User: The target is the bacterial FdxN element excision controlling factor protein.

Target sequence: MEKLAEYRRIIQAVLIPYTEIPYSHGDLICKPIFDESRDSYLLMTLGWDRKTRVHGCLVHLDIINGKIWVQRDETEDGVTHELVAAGVPKQDIVLAFHPIDVRSHTGYAIA

Starting binder sequence: MKLEDLSPEARKDLEEVKEAFMELAKKKGVKEPNSPPGFAAIYRDILPKIDKFMEKNGIDLEDAFGLLLALLNQ

This is the structural model for those sequences.
Amino acid sequence: MEKLAEYRRIIQAVLIPYTEIPYSHGDLICKPIFDESRDSYLLMTLGWDRKTRVHGCLVHLDIINGKIWVQRDETEDGVTHELVAAGVPKQDIVLAFHPIDVRSHTGYAIA
Amino acid sequence: MKLEDLSPEARKDLEEVKEAFMELAKKKGVKEPNSPPGFAAIYRDILPKIDKFMEKNGIDLEDAFGLLLALLNQ
Repeated sequence: MEKLAEYRRIIQAVLIPYTEIPYSHGDLICKPIFDESRDSYLLMTLGWDRKTRVHGCLVHLDIINGKIWVQRDETEDGVTHELVAAGVPKQDIVLAFHPIDVRSHTGYAIA
Repeated sequence: MKLEDLSPEARKDLEEVKEAFMELAKKKGVKEPNSPPGFAAIYRDILPKIDKFMEKNGIDLEDAFGLLLALLNQ
């Protein structure tokens, strides 16, 4: 689909820059895990902070029924604004980390 | 894929994409084009050159964006 292919490109354009930002502490990386067959796109923070294991999901986006579901977003300013700036209409973005009753007040899609 | 993995021809092609990207950043007034918001604001305008680079050199989208950003961060 033309729309699906476009959203896959937008997601990569929004997410890949985070993988190229150097961490100030050299034992951390931001690893992209992109699965086009399932349309799940993750950024994982991996590494060590001294003796503490760092392993967590920074961003998780899914494409579901032609819409981008923001399952998790721990970036400072949020990737949702970047998706809109890249051309995704608000009605094609679901803030999945919110309960449905909160979603109805965001201006984004409920589902 | 890393910049050192590129053939001389692919590296030259990527440098041309970088120059076009920087020109677009200037025209659009994007101050930090290699930042996540800056890259997202420009990417649509550079897509035709990215697509040509990908097709000519056999490089997928994830690698093409990563390589461009790595070059921009030099």

All structures, gains, losses and neutral results here are computed rather than measured. What does the binder mutation L69K do?

Advisor: L69K ranks far lower than the starting design, which remains the parent. L69, in binder helix 3, lies against target I16, P17 and E20, whereas the lysine variant has no reliably predicted binding arrangement. A likely reason is that a charged group is costly to bury against the nonpolar isoleucine and proline.

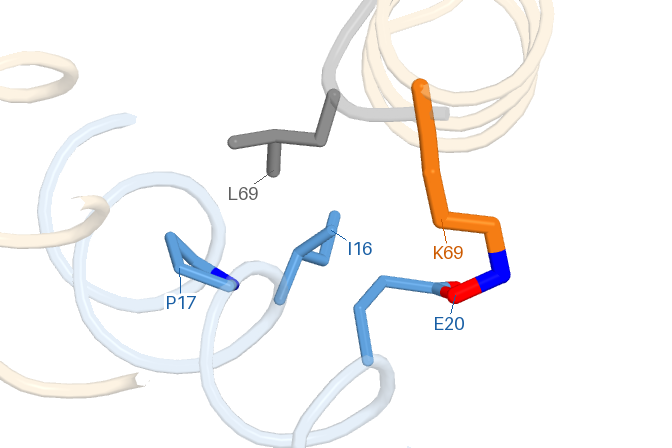
L69K is shown with target I16, P17 and E20, with the old side chain in gray, the new one in orange and target residues in blue. Dashes in these pictures mark polar contacts in a single prediction; only those that persist from model to model count as bonds in the text.

User: What about L61K, in the same helix?

Advisor: L61K brings a large predicted loss. Binder L61 rests against target R9 and Q12, and with lysine there the binder cannot be placed with confidence. Leucine can cover the hydrocarbon stem of an arginine, while lysine may be repelled by its positive charge.

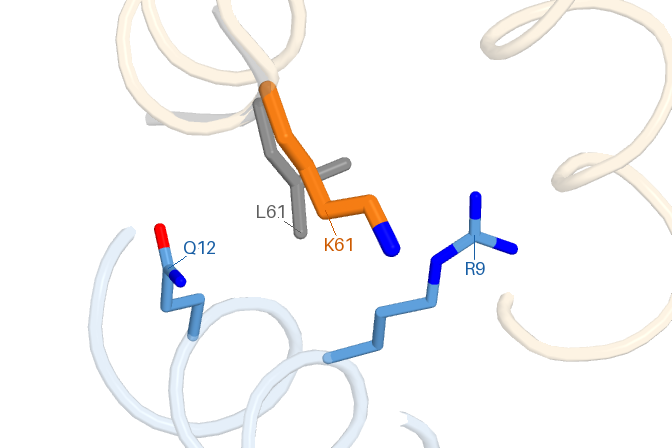
L61K is shown beside target R9 and Q12, with the variant superimposed on the parent's pose.

User: How does F39S fare?

Advisor: F39S is predicted to destabilize the complex strongly. The ring of F39, in binder helix 2, covers A13 and P17 on a target helix. Serine is small and polar, so it probably leaves this patch uncovered, although the variant's model is too uncertain to show that.

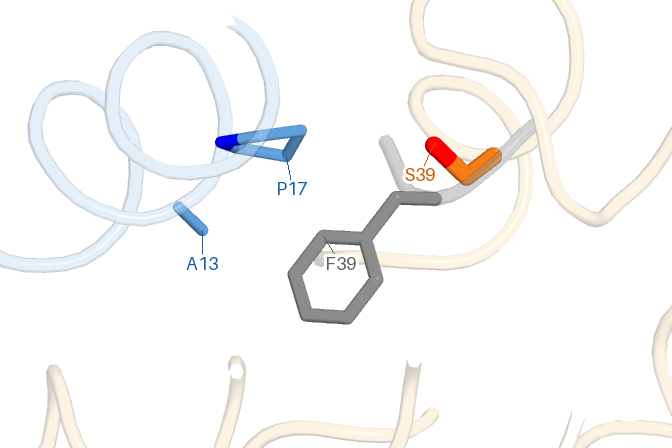
F39S is shown with target A13 and P17.

User: And F65V?

Advisor: F65V ranks far higher and becomes the parent. F65, in binder helix 3, touches target Q12, A13 and I16, while valine reaches only I16. Contacts also shift elsewhere. Binder A40 now meets target E82, and binder R44 meets target G87 but gives up its hydrogen bond to the backbone of target A86. Binder F39 and L61 lose touch with target A13 and Q12, respectively. These changes suggest that the bulky ring holds the binder in a less favorable position, and that a smaller side chain lets it settle.

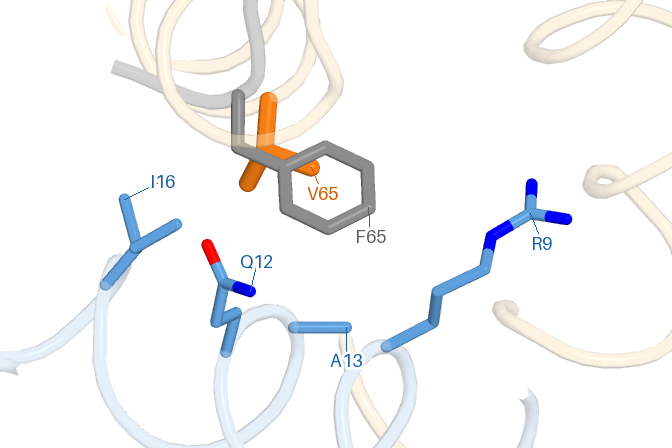
F65V is shown with target R9, Q12, A13 and I16.

User: With V65 in place, what does R44L do?

Advisor: The predicted effect of R44L is strongly negative. R44, in binder helix 2, lies against target A86 and G87, where a helix gives way to a loop. Leucine touches target A13 and A86 instead. That nonpolar contact apparently cannot replace the reach or positive charge of arginine.

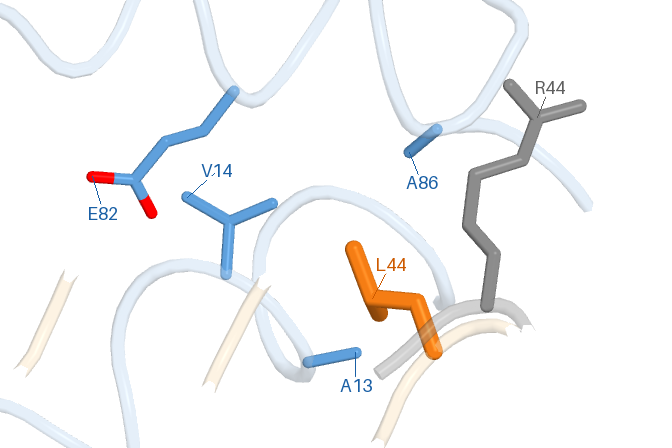
R44L is shown with target A13, V14, E82 and A86, with the parent binder superimposed on the variant's pose.

User: What happens with E62V?

Advisor: E62V gives a predicted gain, so the parent now carries F65V+E62V. In the previous parent, E62 of binder helix 3 touches only target I16. Valine keeps that contact and adds target Q12 and F34, the latter on a strand. A nonpolar side chain plausibly suits the isoleucine and phenylalanine better than a carboxylate, which prefers to stay in water.

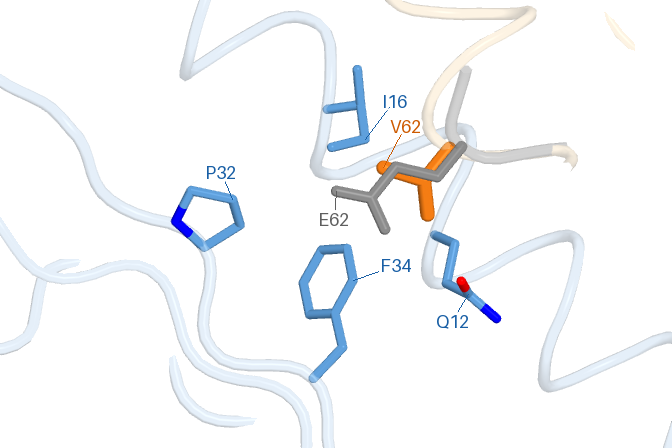
E62V is shown with target Q12, I16, P32 and F34.

User: How does A40G compare with that parent?

Advisor: A40G ranks far lower. The methyl group of A40, in binder helix 2, sits against target E82, and without it no dependable pose emerges. Glycine both removes that group and tends to loosen helices, so either effect could be responsible.

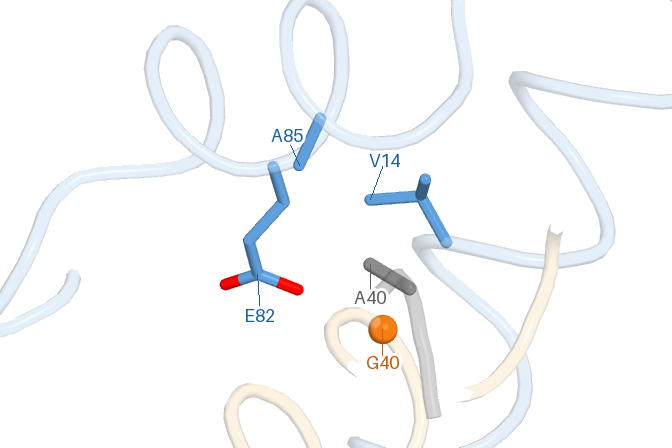
A40G is shown with target V14, E82 and A85.

User: What does V65L do?

Advisor: V65L is predicted to be neutral, and the parent keeps valine. Binder V65 touches target I16, while leucine also reaches target Q12 and A13, and binder L61 regains target Q12. Leucine thus touches the same residues as the original phenylalanine, yet ranks level with valine. This suggests that the trouble with phenylalanine is its bulk or rigid shape.

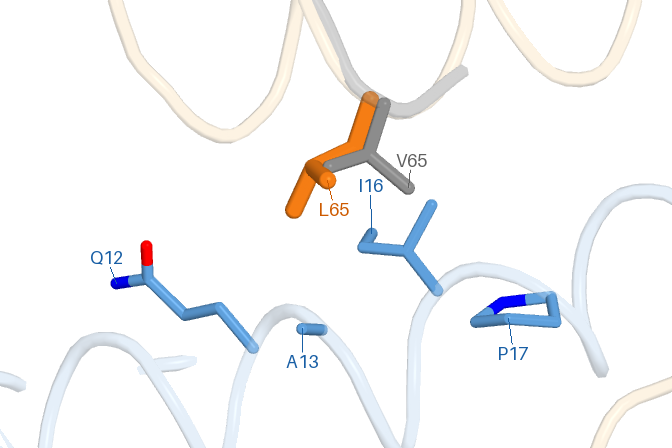
V65L is shown with target Q12, A13, I16 and P17.

User: And V62A?

Advisor: V62A ranks about level with the parent and is not carried forward. Alanine keeps target I16 but loses valine's contacts with target Q12 and F34, while binder V65 picks up target P17. The earlier gain at position 62 may therefore owe more to removing glutamate than to reaching target F34.

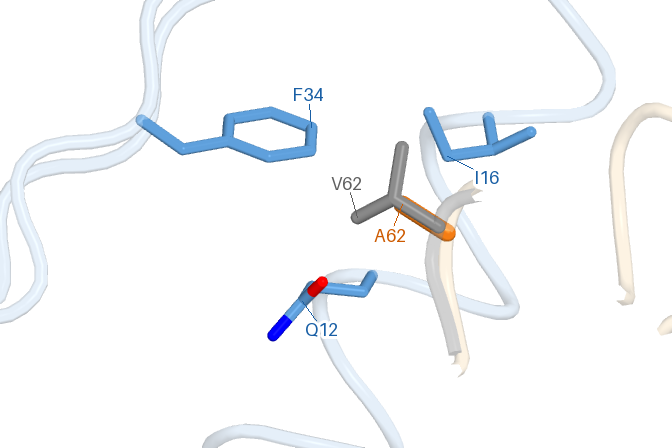
V62A is shown with target Q12, I16 and F34.

User: What is the effect of A41K?

Advisor: A41K produces no appreciable predicted change, so alanine stays. Either side chain at this position in binder helix 2 only grazes target A85. At the rim of the interface, lysine can presumably keep its charge in water.

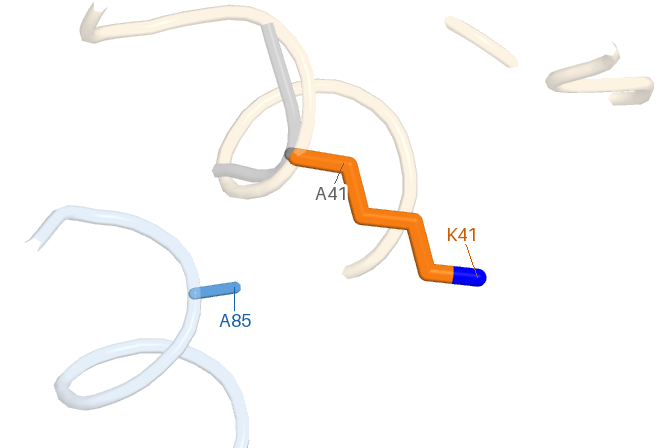
A41K is shown beside target A85.

User: How about R44G?

Advisor: A large predicted loss follows from R44G. Where arginine lies against target A86 and G87, glycine hardly reaches A86, and binder V62 also loses target Q12. Removing the long, charged side chain probably matters, and glycine may weaken the binder helix as well.

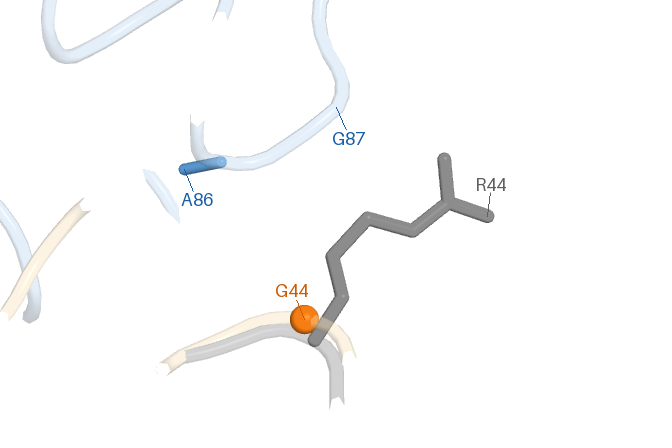
R44G is shown with target A86 and G87.

User: What does V62N do?

Advisor: V62N ranks lower than the parent. Asparagine still touches target Q12 and I16, and even forms a hydrogen bond to Q12, but it loses target F34, while binder Y43 loses target I10. Since alanine gives up F34 without penalty, polarity is the more likely cause. The new hydrogen bond may not repay the cost of taking an amide out of water.

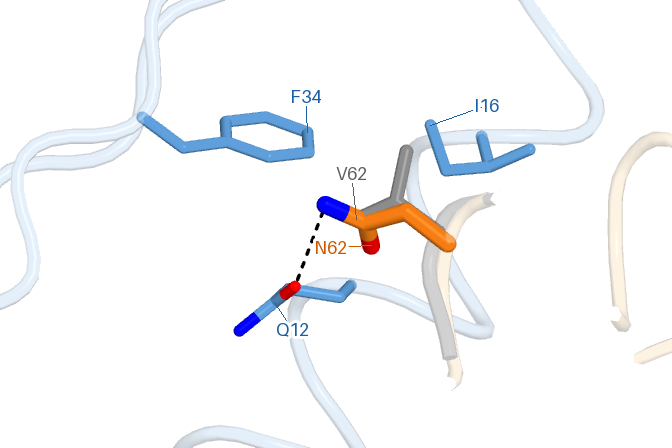
V62N is shown with target Q12, I16 and F34.

User: And R44W?

Advisor: R44W is predicted to destabilize the complex greatly. The parent's arginine meets target A86 and G87, but the tryptophan variant has no trustworthy placement on the target. With leucine and glycine also faring poorly, size alone seems an unlikely explanation. What all three lack is a long, flexible side chain with a positive charge.

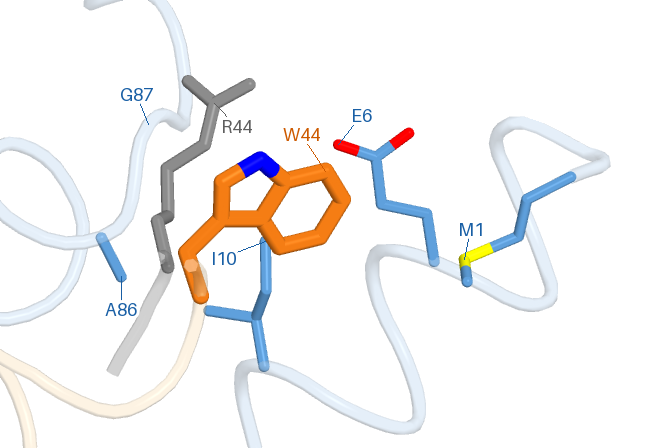
R44W is shown with target M1, E6, I10, A86 and G87.

User: How does the neighboring mutation Y43W fare?

Advisor: The predicted effect of Y43W is neutral, and tyrosine is retained. Y43, in binder helix 2, covers target I10, A13 and A86, and tryptophan exchanges I10 for target R9. Target Q12 gains contact with binder L61 and loses it with binder V62, while binder R44 loses target G87. Either aromatic ring appears able to cover this patch, with the small rearrangements roughly cancelling.

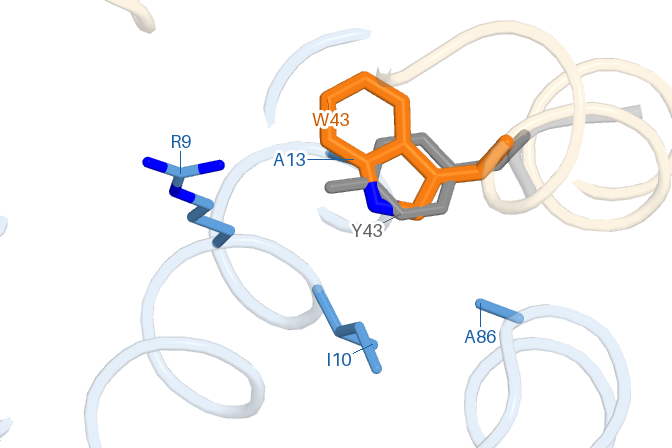
Y43W is shown with target R9, I10, A13 and A86.

User: What happens with L69F?

Advisor: L69F is predicted to stabilize the complex, making F65V+E62V+L69F the parent. Leucine touches target I16, P17 and E20. Phenylalanine keeps P17 and E20 but trades I16 for I21 in the adjoining target loop, and binder V65 gains target P17. The larger ring seems to extend nonpolar coverage toward the loop, a reading that also fits the loss with lysine here.

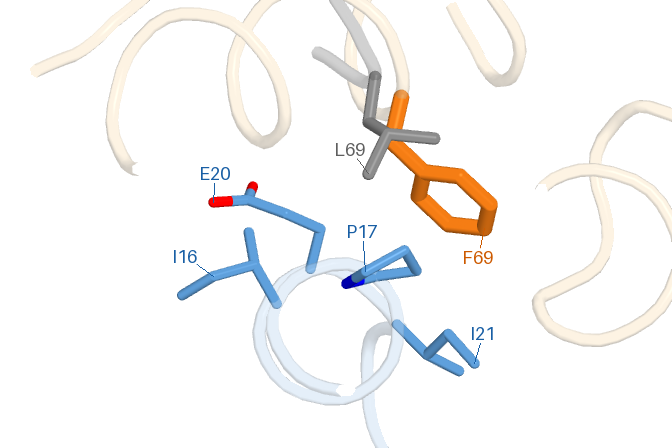
L69F is shown with target I16, P17, E20 and I21.

User: On that parent, what does R44K do?

Advisor: R44K ranks about the same, so arginine stays. In this parent, binder R44 touches target G87, whereas lysine only brushes target A86. Those contacts do not explain why lysine is tolerated when leucine, glycine and tryptophan bring large losses in earlier parents. Positive charge is a plausible link: binder R44 forms a salt bridge with target E6 in the starting model, although that pairing is not seen here.

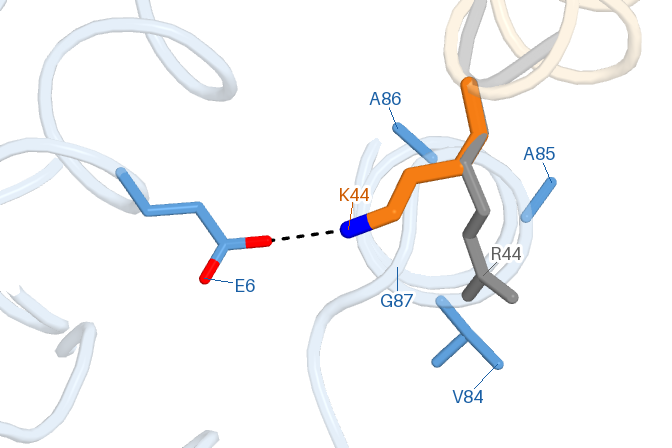
R44K is shown with target E6, V84, A85, A86 and G87.

User: What about P36S?

Advisor: P36S carries a large predicted loss. P36, in binder helix 2, nestles against target P17, Y18 and I21, and the serine variant yields no convincing model of the complex. Proline's rigid, nonpolar ring probably fits this patch better than a hydroxyl group does, and it may also help shape the binder's backbone.

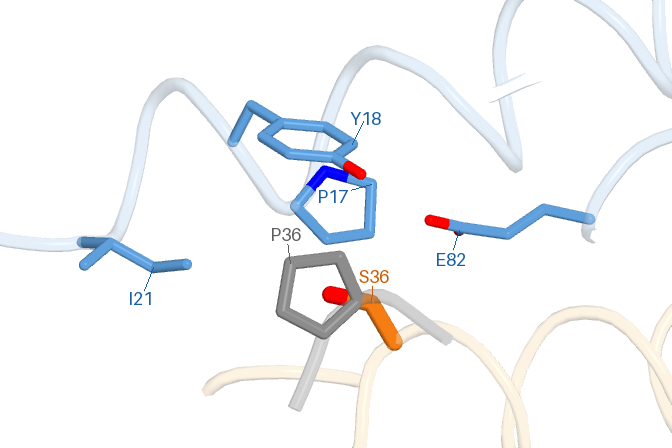
P36S is shown with target P17, Y18, I21 and E82.

User: Which design ranks highest overall?

Advisor: F65V+E62V+L69F does. It ranks far higher than the starting design, and its interface is predicted with confidence.

Its sequence is: MKLEDLSPEARKDLEEVKEAFMELAKKKGVKEPNSPPGFAAIYRDILPKIDKFMEKNGIDLVDAVGLLFALLNQ

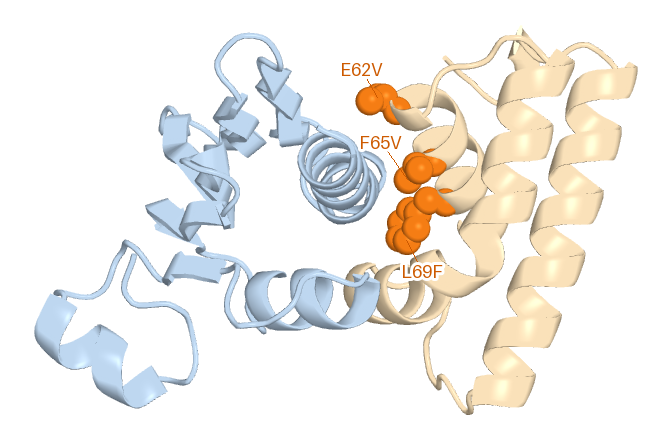
The whole complex is shown with the target in pale blue, the binder in pale orange and the side chains changed by F65V+E62V+L69F as orange spheres.

User: What does this target want from a binder?

Advisor: The predictions favor a largely nonpolar face, built from two binder helices, that covers the target from R9 to I21 and reaches toward E82 and G87.

On binder helix 2, they favor proline at 36 and phenylalanine at 39 around target P17, alanine at 40 against target E82, and tyrosine or tryptophan at 43 over target A13. Position 44 does best with a positive side chain, arginine or lysine, while the peripheral position 41 accepts alanine or lysine. Binder P37 also touches target E82, and binder D51 forms a salt bridge with target R9, but no variant tests either.

On binder helix 3, they favor nonpolar side chains sized to their sites: leucine at 61 against target R9, valine or alanine at 62 and valine or leucine at 65 around target I16, and phenylalanine at 69 reaching target I21.

In the binder, the predictions argue against lysine at 61 or 69, glutamate or asparagine at 62, serine at 36 or 39, glycine at 40, phenylalanine at 65, and leucine, glycine or tryptophan at 44. Matching each site's size and polarity appears to matter more than touching additional target residues.